# Nanobody substitutions at the surface of a DUF4174 protein

A phenylalanine in a loop between two helices marks the binding site on this target, a DUF4174 domain-containing protein from Vibrionaceae. The binder is a nanobody (VHH). All structures and binding effects described here come from computation, not measurement.

Target sequence: MCRLPLLALIAFSASVASYPAYEPSWTHRSILYFAPSEDEYVRQFLYETLTNECALKERDVVTLVMTHDGFTEPSWLKLEFDVAKLAKIYRIDEEEHTAILIGKDGEEKYRWGKETDWSFINELIDSMPMRQREMRLQGSPCSI

Starting nanobody: EVQLVESGGGLVQAGGSLRLSCVASGINSRPPFLAWYRQPPGNERDWVATIFIGITDYADSVKGRFTVSRDNAKNTLYLQMNSLEPEDTATYYCWDPLREIWGQGTLVTVSS

Backbone model:
């Protein structure tokens, strides 16, 4: 009877050097807000970005609103990018409201629906290692 | 304190290639959005290409001929321009739309 060959247990040492210097952080976190049209939920989100402006600026958050029917805020976004390409890449359902938080590492951190819990979003950002370093260096003046 | 500096412009014959560079300098200098614009002599600035993190888009007039890429280690945005035409003659600018910062521009001249 054939014996099974000893499986090579490739005990790769996890000591392979990491090179974090090749991936510096982006200057901004991004909230991408996708919707079918410029409806009451979009208008509410935009209003809330104004009332949360200090907290968003402190956390280096840029907000980008995009609708399937062609509205964008900021307005330059539709002039410099195919919004449908972004929606496809992030796997957005064009009939739903979807918001995405993208960290300073360029990765999607969280995804939610039409209504934003700003307290939760701010807490989530503040829990990130890079944000904690920022707060130690610069403080948090908009935490009133 | 944040600056965008373009380089690599020059004179090239039609059908030739050229690579432009845009170096972002200063603290916190890696913007997630960067774009290339160009201004032909006596004309308005026209959008050429944009990159968001690693996602790219191009004006129809340059699709298939121009390629945008980043070198993350050098904090540099590139514009590779192939199959150049005299209509590509312009001053090329790097643009950060989030911070509203333009570079100084680099001149590209394509001779027939």
């Amino acid at each position: 009877m054939c014996r099974l060959p000893l499986l090579a247990l490739i005990a790769f040492s996890a000591s392979v050097a990491s090179y974090p210097a090749y991936e510096p952080s982006w200057t901004h976190r991004s909230i991408l807000y996708f919707a079918p049209s410029e409806d009451e939920y979009v208008r509410q989100f935009l209003y809330e970005t104004l009332t949360n402006e200090c907290a968003l600026k402190e956390r280096d958050v840029v907000t980008l609103v995009m609708t399937h029917d062609g509205f964008t805020e900021p307005s330059w976004l539709k002039l410099e990018f195919d919004v449908a390409k972004l929606a496809k890449i992030y796997r957005i359902d064009e009939e739903e409201h979807t918001a995405i938080l993208i960290g300073k590492d360029g990765e999607e951190k969280y995804r939610w629906g039409k209504e934003t819990d700003w307290s939760f979003i701010n807490e989530l950002i503040d829990s990130m290692p890079m944000r904690q370093r920022e707060m130690r260096l610069q403080g948090s003046p908009c935490s009133i | 304190e944040v600056q965008l500096v373009e380089s690599g412009g020059g004179l090239v014959q039609a059908g030739g290639s050229l690579r432009l560079s845009c170096v972002a300098s200063g603290i916190n200098s890696r913007p997630p959005f960067l774009a290339w614009y160009r201004q032909p002599p006596g004309n308005e600035r026209d959008w050429v290409a944009t990159i968001f993190i690693g996602i790219t888009d191009y004006a129809d007039s340059v699709k298939g001929r121009f390629t945008v890429s980043r070198d993350n280690a050098k904090n540099t945005l590139y514009l590779q321009m192939n199959s150049l035409e005299p209509e590509d003659t312009a001053t090329y600018y790097c643009w950060d739309p989030l911070r509203e910062i333009w570079g100084q521009g680099t001149l590209v001249t394509v001779s027939s």

Numbering is sequential along each chain and follows no antibody scheme. Each variant is built on the template, the best design so far, which changes only where stated. Substituted residues belong to the nanobody, and the residues they contact belong to the target.

Variant 1. Consider Arg30→Gln + Phe33→Leu + Pro97→Tyr. In CDR1, Arg30 forms a salt bridge with Glu23 and lies along Pro24, Trp26 and Thr27, while Phe33 contacts Leu64, Trp76, Leu77 and Phe81. Pro97 in CDR3 rests on Trp76. Predicted affinity falls sharply, and no reliable pose emerges. The smaller leucine may underfill the hydrophobic patch, although the three effects cannot be separated.

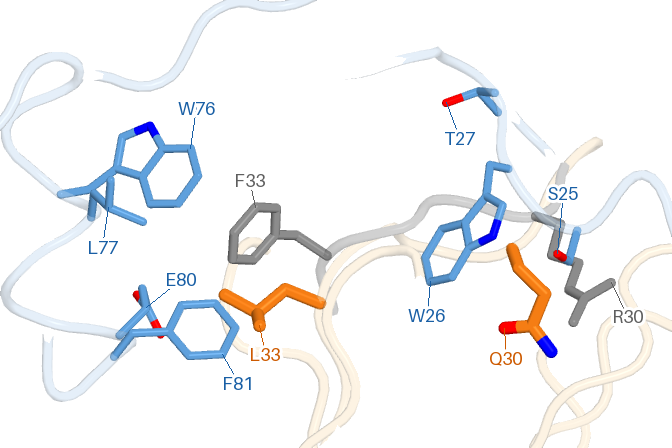
Arg30→Gln and Phe33→Leu near target Trp26, Trp76 and Phe81, with old side chains gray, new ones orange and target residues blue. Dashes in these pictures mark polar contacts in a single prediction; only those that persist from model to model count as bonds in the text.

Variant 2. Phe33→Asp + Thr50→Asp replaces that same aromatic ring and a CDR2 threonine that touches Phe81 and hydrogen-bonds to the Glu80 backbone. The variant is expected to lose much of its affinity. Its placement is uncertain, plausibly because two carboxylates now face greasy side chains and the acidic Glu80.

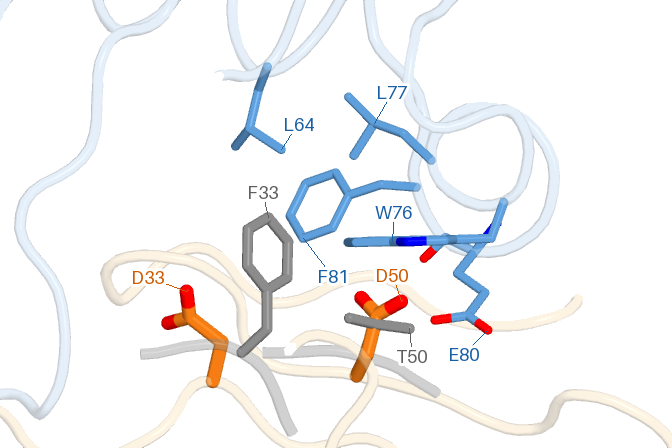
Phe33→Asp and Thr50→Asp overlaid on the template pose, with target Trp76, Glu80 and Phe81.

Variant 3. Ile53→Val + Asp57→Lys alters CDR2, where Ile53 touches Trp26 and Gly106. Asp57 contacts Phe81, bonds to the Asp82 backbone and pairs with Lys85, despite the like charge of Asp82 nearby. The pair is likely a large setback for binding. No dependable complex is modelled, and repulsion between the new lysine and target Lys85 is one possible cause.

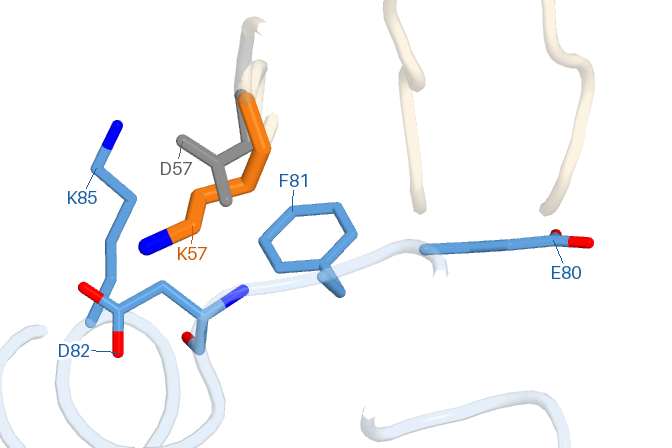
Asp57→Lys overlaid on the template pose, with target Asp82 and Lys85.

Variant 4. Asn28→Thr + Asp57→Lys combines the same charge reversal with a change to a CDR1 residue that only grazes Thr27. If tested, it should come out far behind the template. The pose is again unresolved. Because Asn28 makes so little contact, suspicion falls on the lysine shared with variant 3.

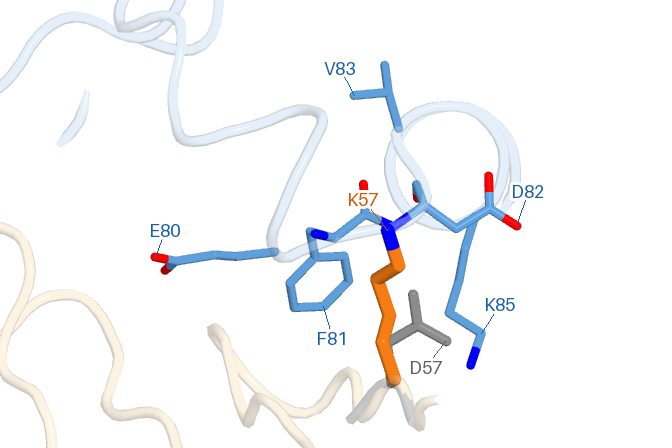
Asp57→Lys overlaid on the template pose, with target Phe81, Asp82 and Lys85.

Variant 5. Pro31→Tyr + Leu98→Gln replaces a proline that brushes Trp26 and Thr27 and a CDR3 leucine seated against His28, Val62 and Trp76. The binder's modelled hold loosens greatly. The pose shifts, with Tyr31 just reaching His28 and Gln98 just reaching Trp76, while nanobody Arg30 loses its Trp26 contact and its backbone bond to Thr27. Polar glutamine probably suits this largely nonpolar spot poorly, though the tyrosine may contribute.

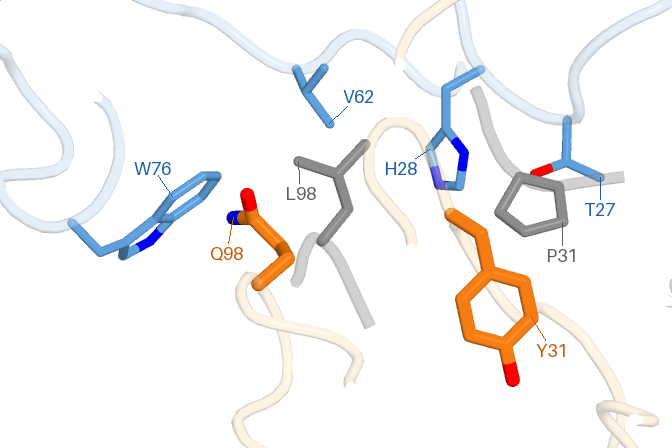
Pro31→Tyr and Leu98→Gln with target Thr27, His28, Val62 and Trp76.

Variant 6. Consider Phe52→Ala + Pro97→Ala + Arg99→Gly. Phe52 in CDR2 sits among Leu32, Phe81 and Ile102, Pro97 meets Trp76, and Arg99 lies against Thr27 and His28. Computed affinity is greatly lowered, with no settled binding mode. Trimming all three side chains presumably removes too much contact surface.

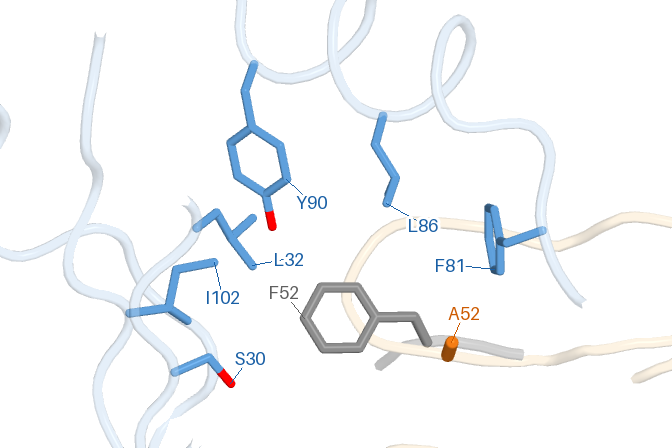
Phe52→Ala overlaid on the template pose, with target Leu32, Phe81 and Ile102.

Variant 7. Arg30→Leu + Phe52→Gly removes the charge that pairs with Glu23 and the ring that contacts Leu32, Phe81 and Ile102. This variant is predicted to lose affinity heavily. Its pose is indeterminate. Glycine would leave a hydrophobic hollow empty, which may matter more than the lost salt bridge.

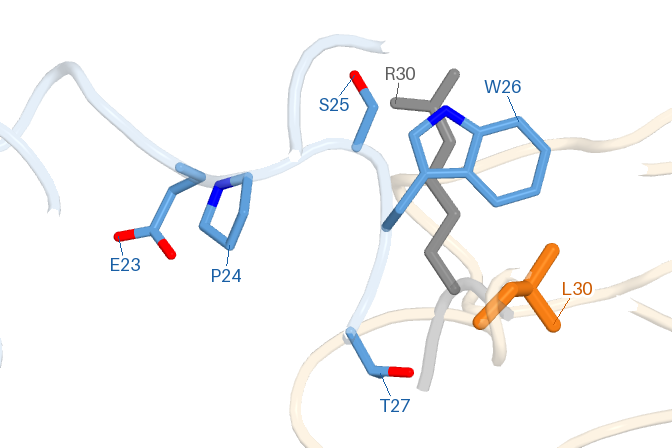
Arg30→Leu with target Glu23, Pro24 and Trp26.

Variant 8. Arg30→Ile + Trp95→Met changes the arginine along the Glu23–Thr27 stretch and a CDR3 tryptophan that hydrogen-bonds to Glu80. The combination is likely a major setback. No trustworthy pose results. Neither new side chain can donate a hydrogen bond, which may account for the loss.

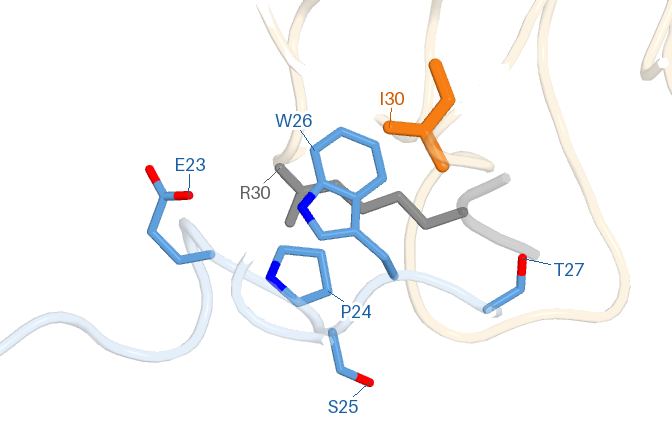
Arg30→Ile overlaid on the template pose, with target Glu23, Pro24 and Trp26.

Variant 9. Thr50→Tyr + Ile53→Val enlarges the residue bonded to the Glu80 backbone and shortens the one touching Trp26 and Gly106. If tested, it should finish behind the template. Val53 keeps both contacts, whereas Tyr50 lies against Phe81 and Asp82 and bonds to the Asp82 backbone instead. Nanobody Trp47 loses Glu80 and Phe33 loses Leu77, suggesting that the bulky ring displaces its neighbours.

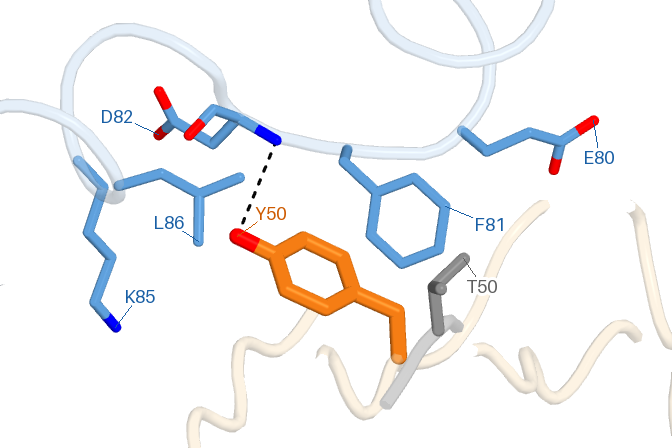
Thr50→Tyr with target Glu80, Phe81 and Asp82.

Variant 10. Ser29→Gly + Ile55→Val shortens a serine that skims Thr27 and a CDR2 isoleucine touching Phe81, Leu86, Ile89 and Tyr90. The predicted hold tightens, and both substitutions enter the template. Val55 keeps all those contacts except Tyr90, Gly29 lightly touches Ser25 and Thr27, and nanobody Arg99 gains a hydrogen bond to Thr27. Glycine may let CDR1 settle more closely, or valine may fit the helix better.

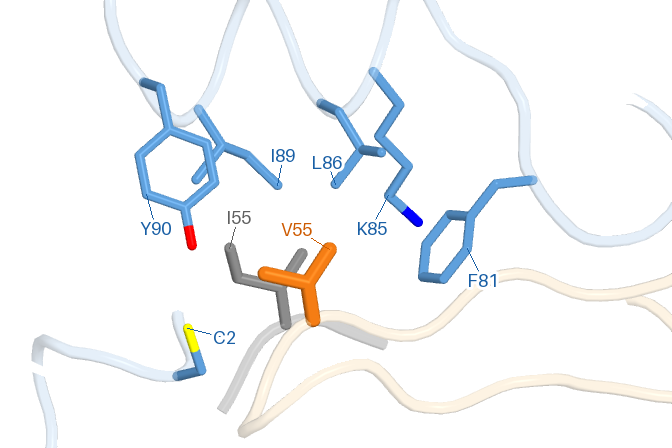
Ile55→Val with target Phe81, Leu86, Ile89 and Tyr90.

Variant 11. Consider Gly29→Asp + Gly54→Ile + Leu98→Ile. Gly29 skims Ser25 and Thr27, Gly54 has no consistent partner, and Leu98 contacts His28, Val62 and Trp76. Modelled affinity is lowered. Ile98 retains those partners, Ile54 finds none, and Asp29 only brushes Thr27. Hydrogen bonds from nanobody Arg30 to Ser25 and from Arg99 to Thr27 disappear, although Asp57 gains a salt bridge with Lys85. Replacing the glycines may restrict useful loop conformations.

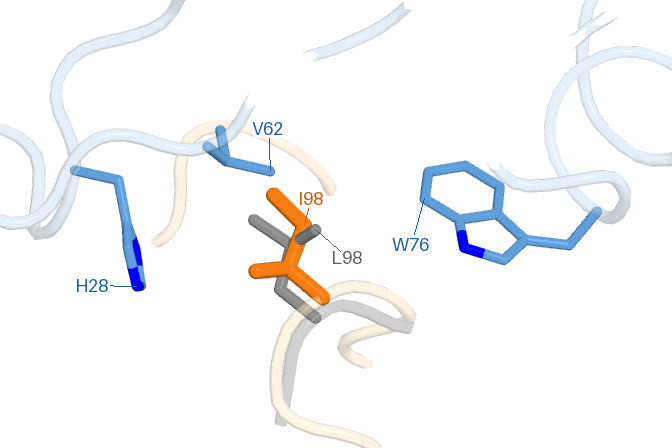
Leu98→Ile with target His28, Val62 and Trp76.

Variant 12. Val55→Phe + Thr56→Glu alters the valine against Phe81, Leu86 and Ile89 and a threonine whose backbone bonds to Lys85. The variant is expected to lose a great deal of affinity. It has no well-defined pose, even though glutamate might complement Lys85. Phenylalanine may be too large for a position that accommodates valine and isoleucine.

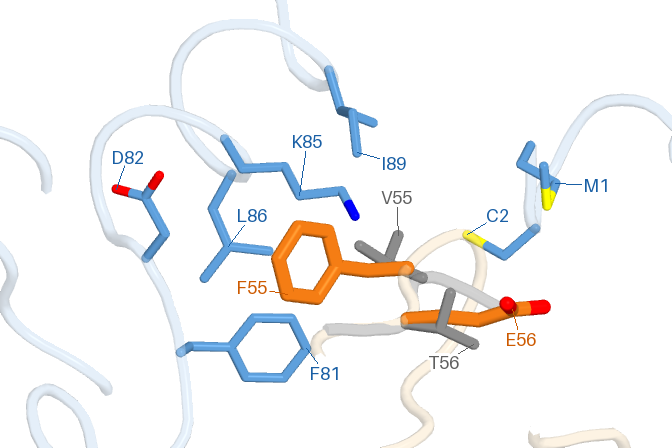
Val55→Phe and Thr56→Glu overlaid on the template pose, with target Phe81, Lys85 and Ile89.

Variant 13. Asn28→Asp + Pro32→Ile changes an asparagine now without a steady contact and a CDR1 proline resting on His28. The pair is likely an improvement, and both are carried forward. Ile32 contacts Trp26, His28 and Val62, and its backbone bonds to Thr27, while Asp28 merely grazes Thr27. Nanobody Leu98 loses His28 and Arg99 loses its bond to Thr27. The wider nonpolar contact, and the backbone NH that proline lacks, plausibly outweigh those losses.

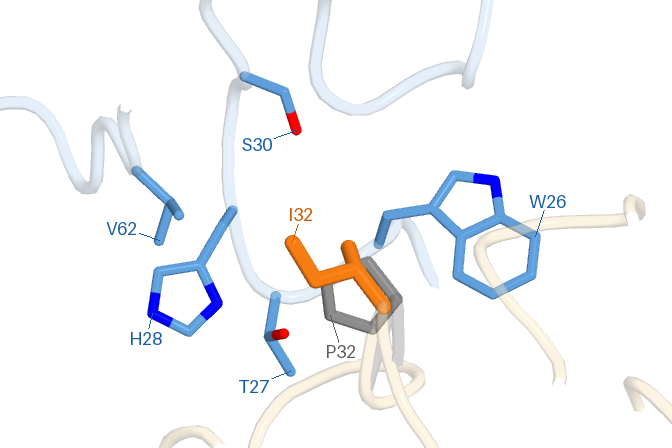
Pro32→Ile with target Trp26, Thr27, His28 and Val62.

Variant 14. Arg30→Ser + Ile32→Leu + Asp57→Lys affects the arginine bonded along Pro24–Thr27, the isoleucine spanning Trp26, His28 and Val62, and the aspartate paired with Lys85. If tested, it should trail the template by a wide margin. As in the earlier Lys57 variants, no credible pose appears, although the CDR1 changes may share responsibility.

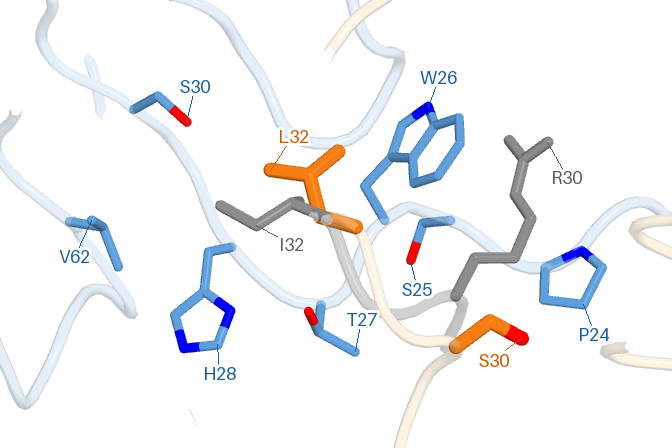
Arg30→Ser and Ile32→Leu overlaid on the template pose, with target Pro24, Trp26 and His28.

Variant 15. Arg30→Leu + Phe52→Met + Arg99→Tyr replaces three contacting residues. Arg30 lies on Pro24 and Trp26, Phe52 now touches Leu32, Leu64, Phe81 and Leu86, and Arg99 brushes Thr27 and His28. The computed hold loosens. Leu30 preserves the packing and main-chain bonds but loses the side-chain bond to Pro24, and Tyr99 rests on His28. Met52 reaches only Phe81 and Leu86, so it probably fills the hollow less well than a ring.

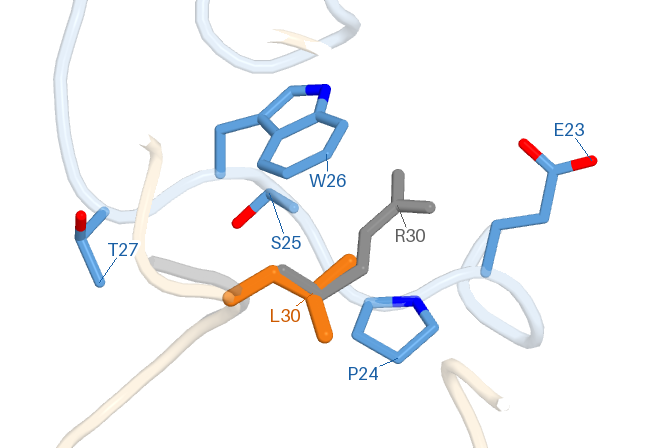
Arg30→Leu with target Pro24, Ser25, Trp26 and Thr27.

Variant 16. Consider Arg30→Val + Ile32→Trp + Trp95→Lys. The first two residues line the Pro24–His28 loop, and Trp95 now only grazes Glu80. Predicted affinity drops steeply, and the pose is unreliable. Tryptophan may crowd the space that isoleucine fills, but the contacts do not establish a cause.

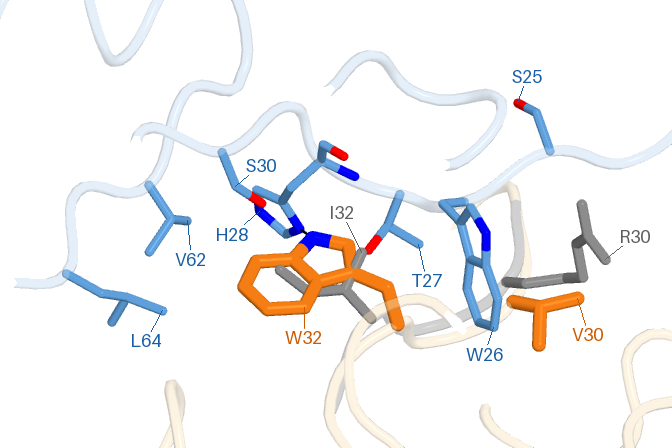
Ile32→Trp and Arg30→Val with target Trp26, His28 and Val62.

Variant 17. Phe33→His + Thr50→Pro replaces the ring against Leu64, Trp76 and Leu77 and the threonine bonded to the Glu80 backbone. The variant is predicted to lose substantial affinity. No clear pose is obtained. Histidine is probably too polar here, and proline removes the hydroxyl and may distort the nanobody's strand.

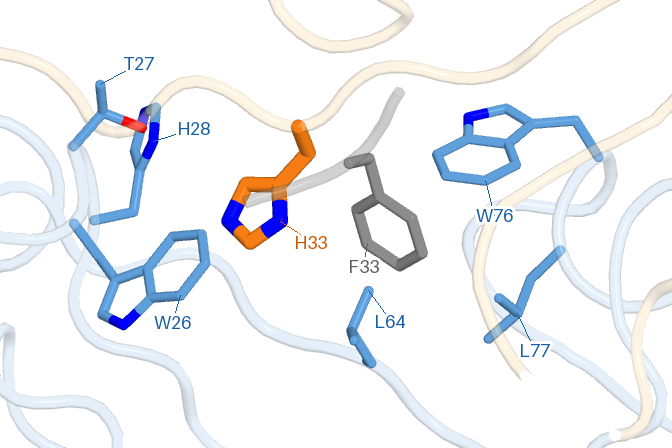
Phe33→His overlaid on the template pose, with target Leu64, Trp76 and Leu77.

Variant 18. Ile53→Leu + Thr56→Val + Asp57→Ser changes three CDR2 residues. Ile53 touches Trp26, the Thr56 backbone bonds to Lys85, and Asp57 contacts Phe81, the Asp82 backbone and Lys85. The set is likely an improvement, and all three are retained. Leu53 adds Ile102, Val56 keeps the backbone bond, and Ser57 keeps Phe81 and Asp82 without the salt bridge. Extra packing or the removal of a charge near Asp82 may explain the gain.

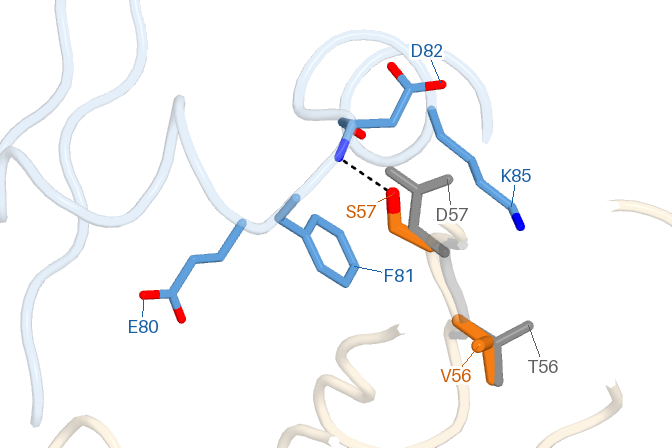
Asp57→Ser and Thr56→Val with target Phe81, Asp82 and Lys85.

Variant 18 is the best design overall, with a confidently modelled interface and predicted binding far better than at the start. It carries Asn28→Asp + Ser29→Gly + Pro32→Ile + Ile53→Leu + Ile55→Val + Thr56→Val + Asp57→Ser.

Final nanobody: EVQLVESGGGLVQAGGSLRLSCVASGIDGRPIFLAWYRQPPGNERDWVATIFLGVVSYADSVKGRFTVSRDNAKNTLYLQMNSLEPEDTATYYCWDPLREIWGQGTLVTVSS

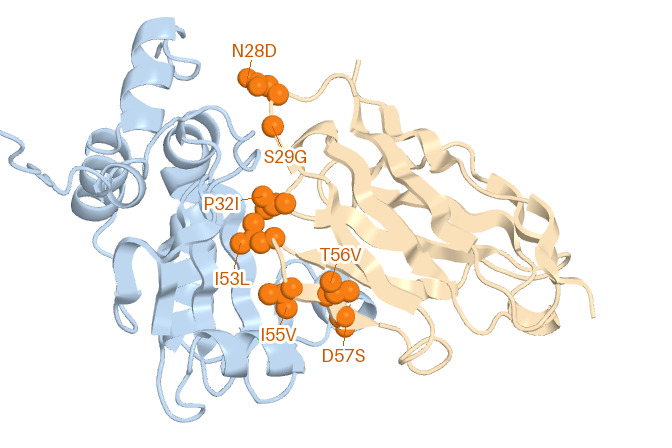
The final complex, with the target pale blue, the nanobody pale orange and side chains that differ from the start as orange spheres.

The predictions favor a binder that covers the target's hydrophobic surface with closely fitted side chains. These are nanobody Phe33 against Leu64, Trp76 and Leu77, Phe52 in the hollow around Phe81, and medium aliphatic residues at positions 32, 53, 55 and 98. At the edges, they favor nanobody Arg30 along target Pro24–Thr27, flexible Gly29 beside it, and the small hydroxyl residues Thr50 and Ser57 bonding to the target's Glu80 and Asp82 backbone. Framework Tyr37 and Trp47 also meet target Glu80, while a salt bridge to target Lys85 appears dispensable.

The predictions disfavor lysine at nanobody position 57, polar residues at 33 or 98, smaller side chains at 33 or 52, and bulky rings at 32, 50 or 55. Because every variant combines substitutions, each of these single-position preferences remains an inference.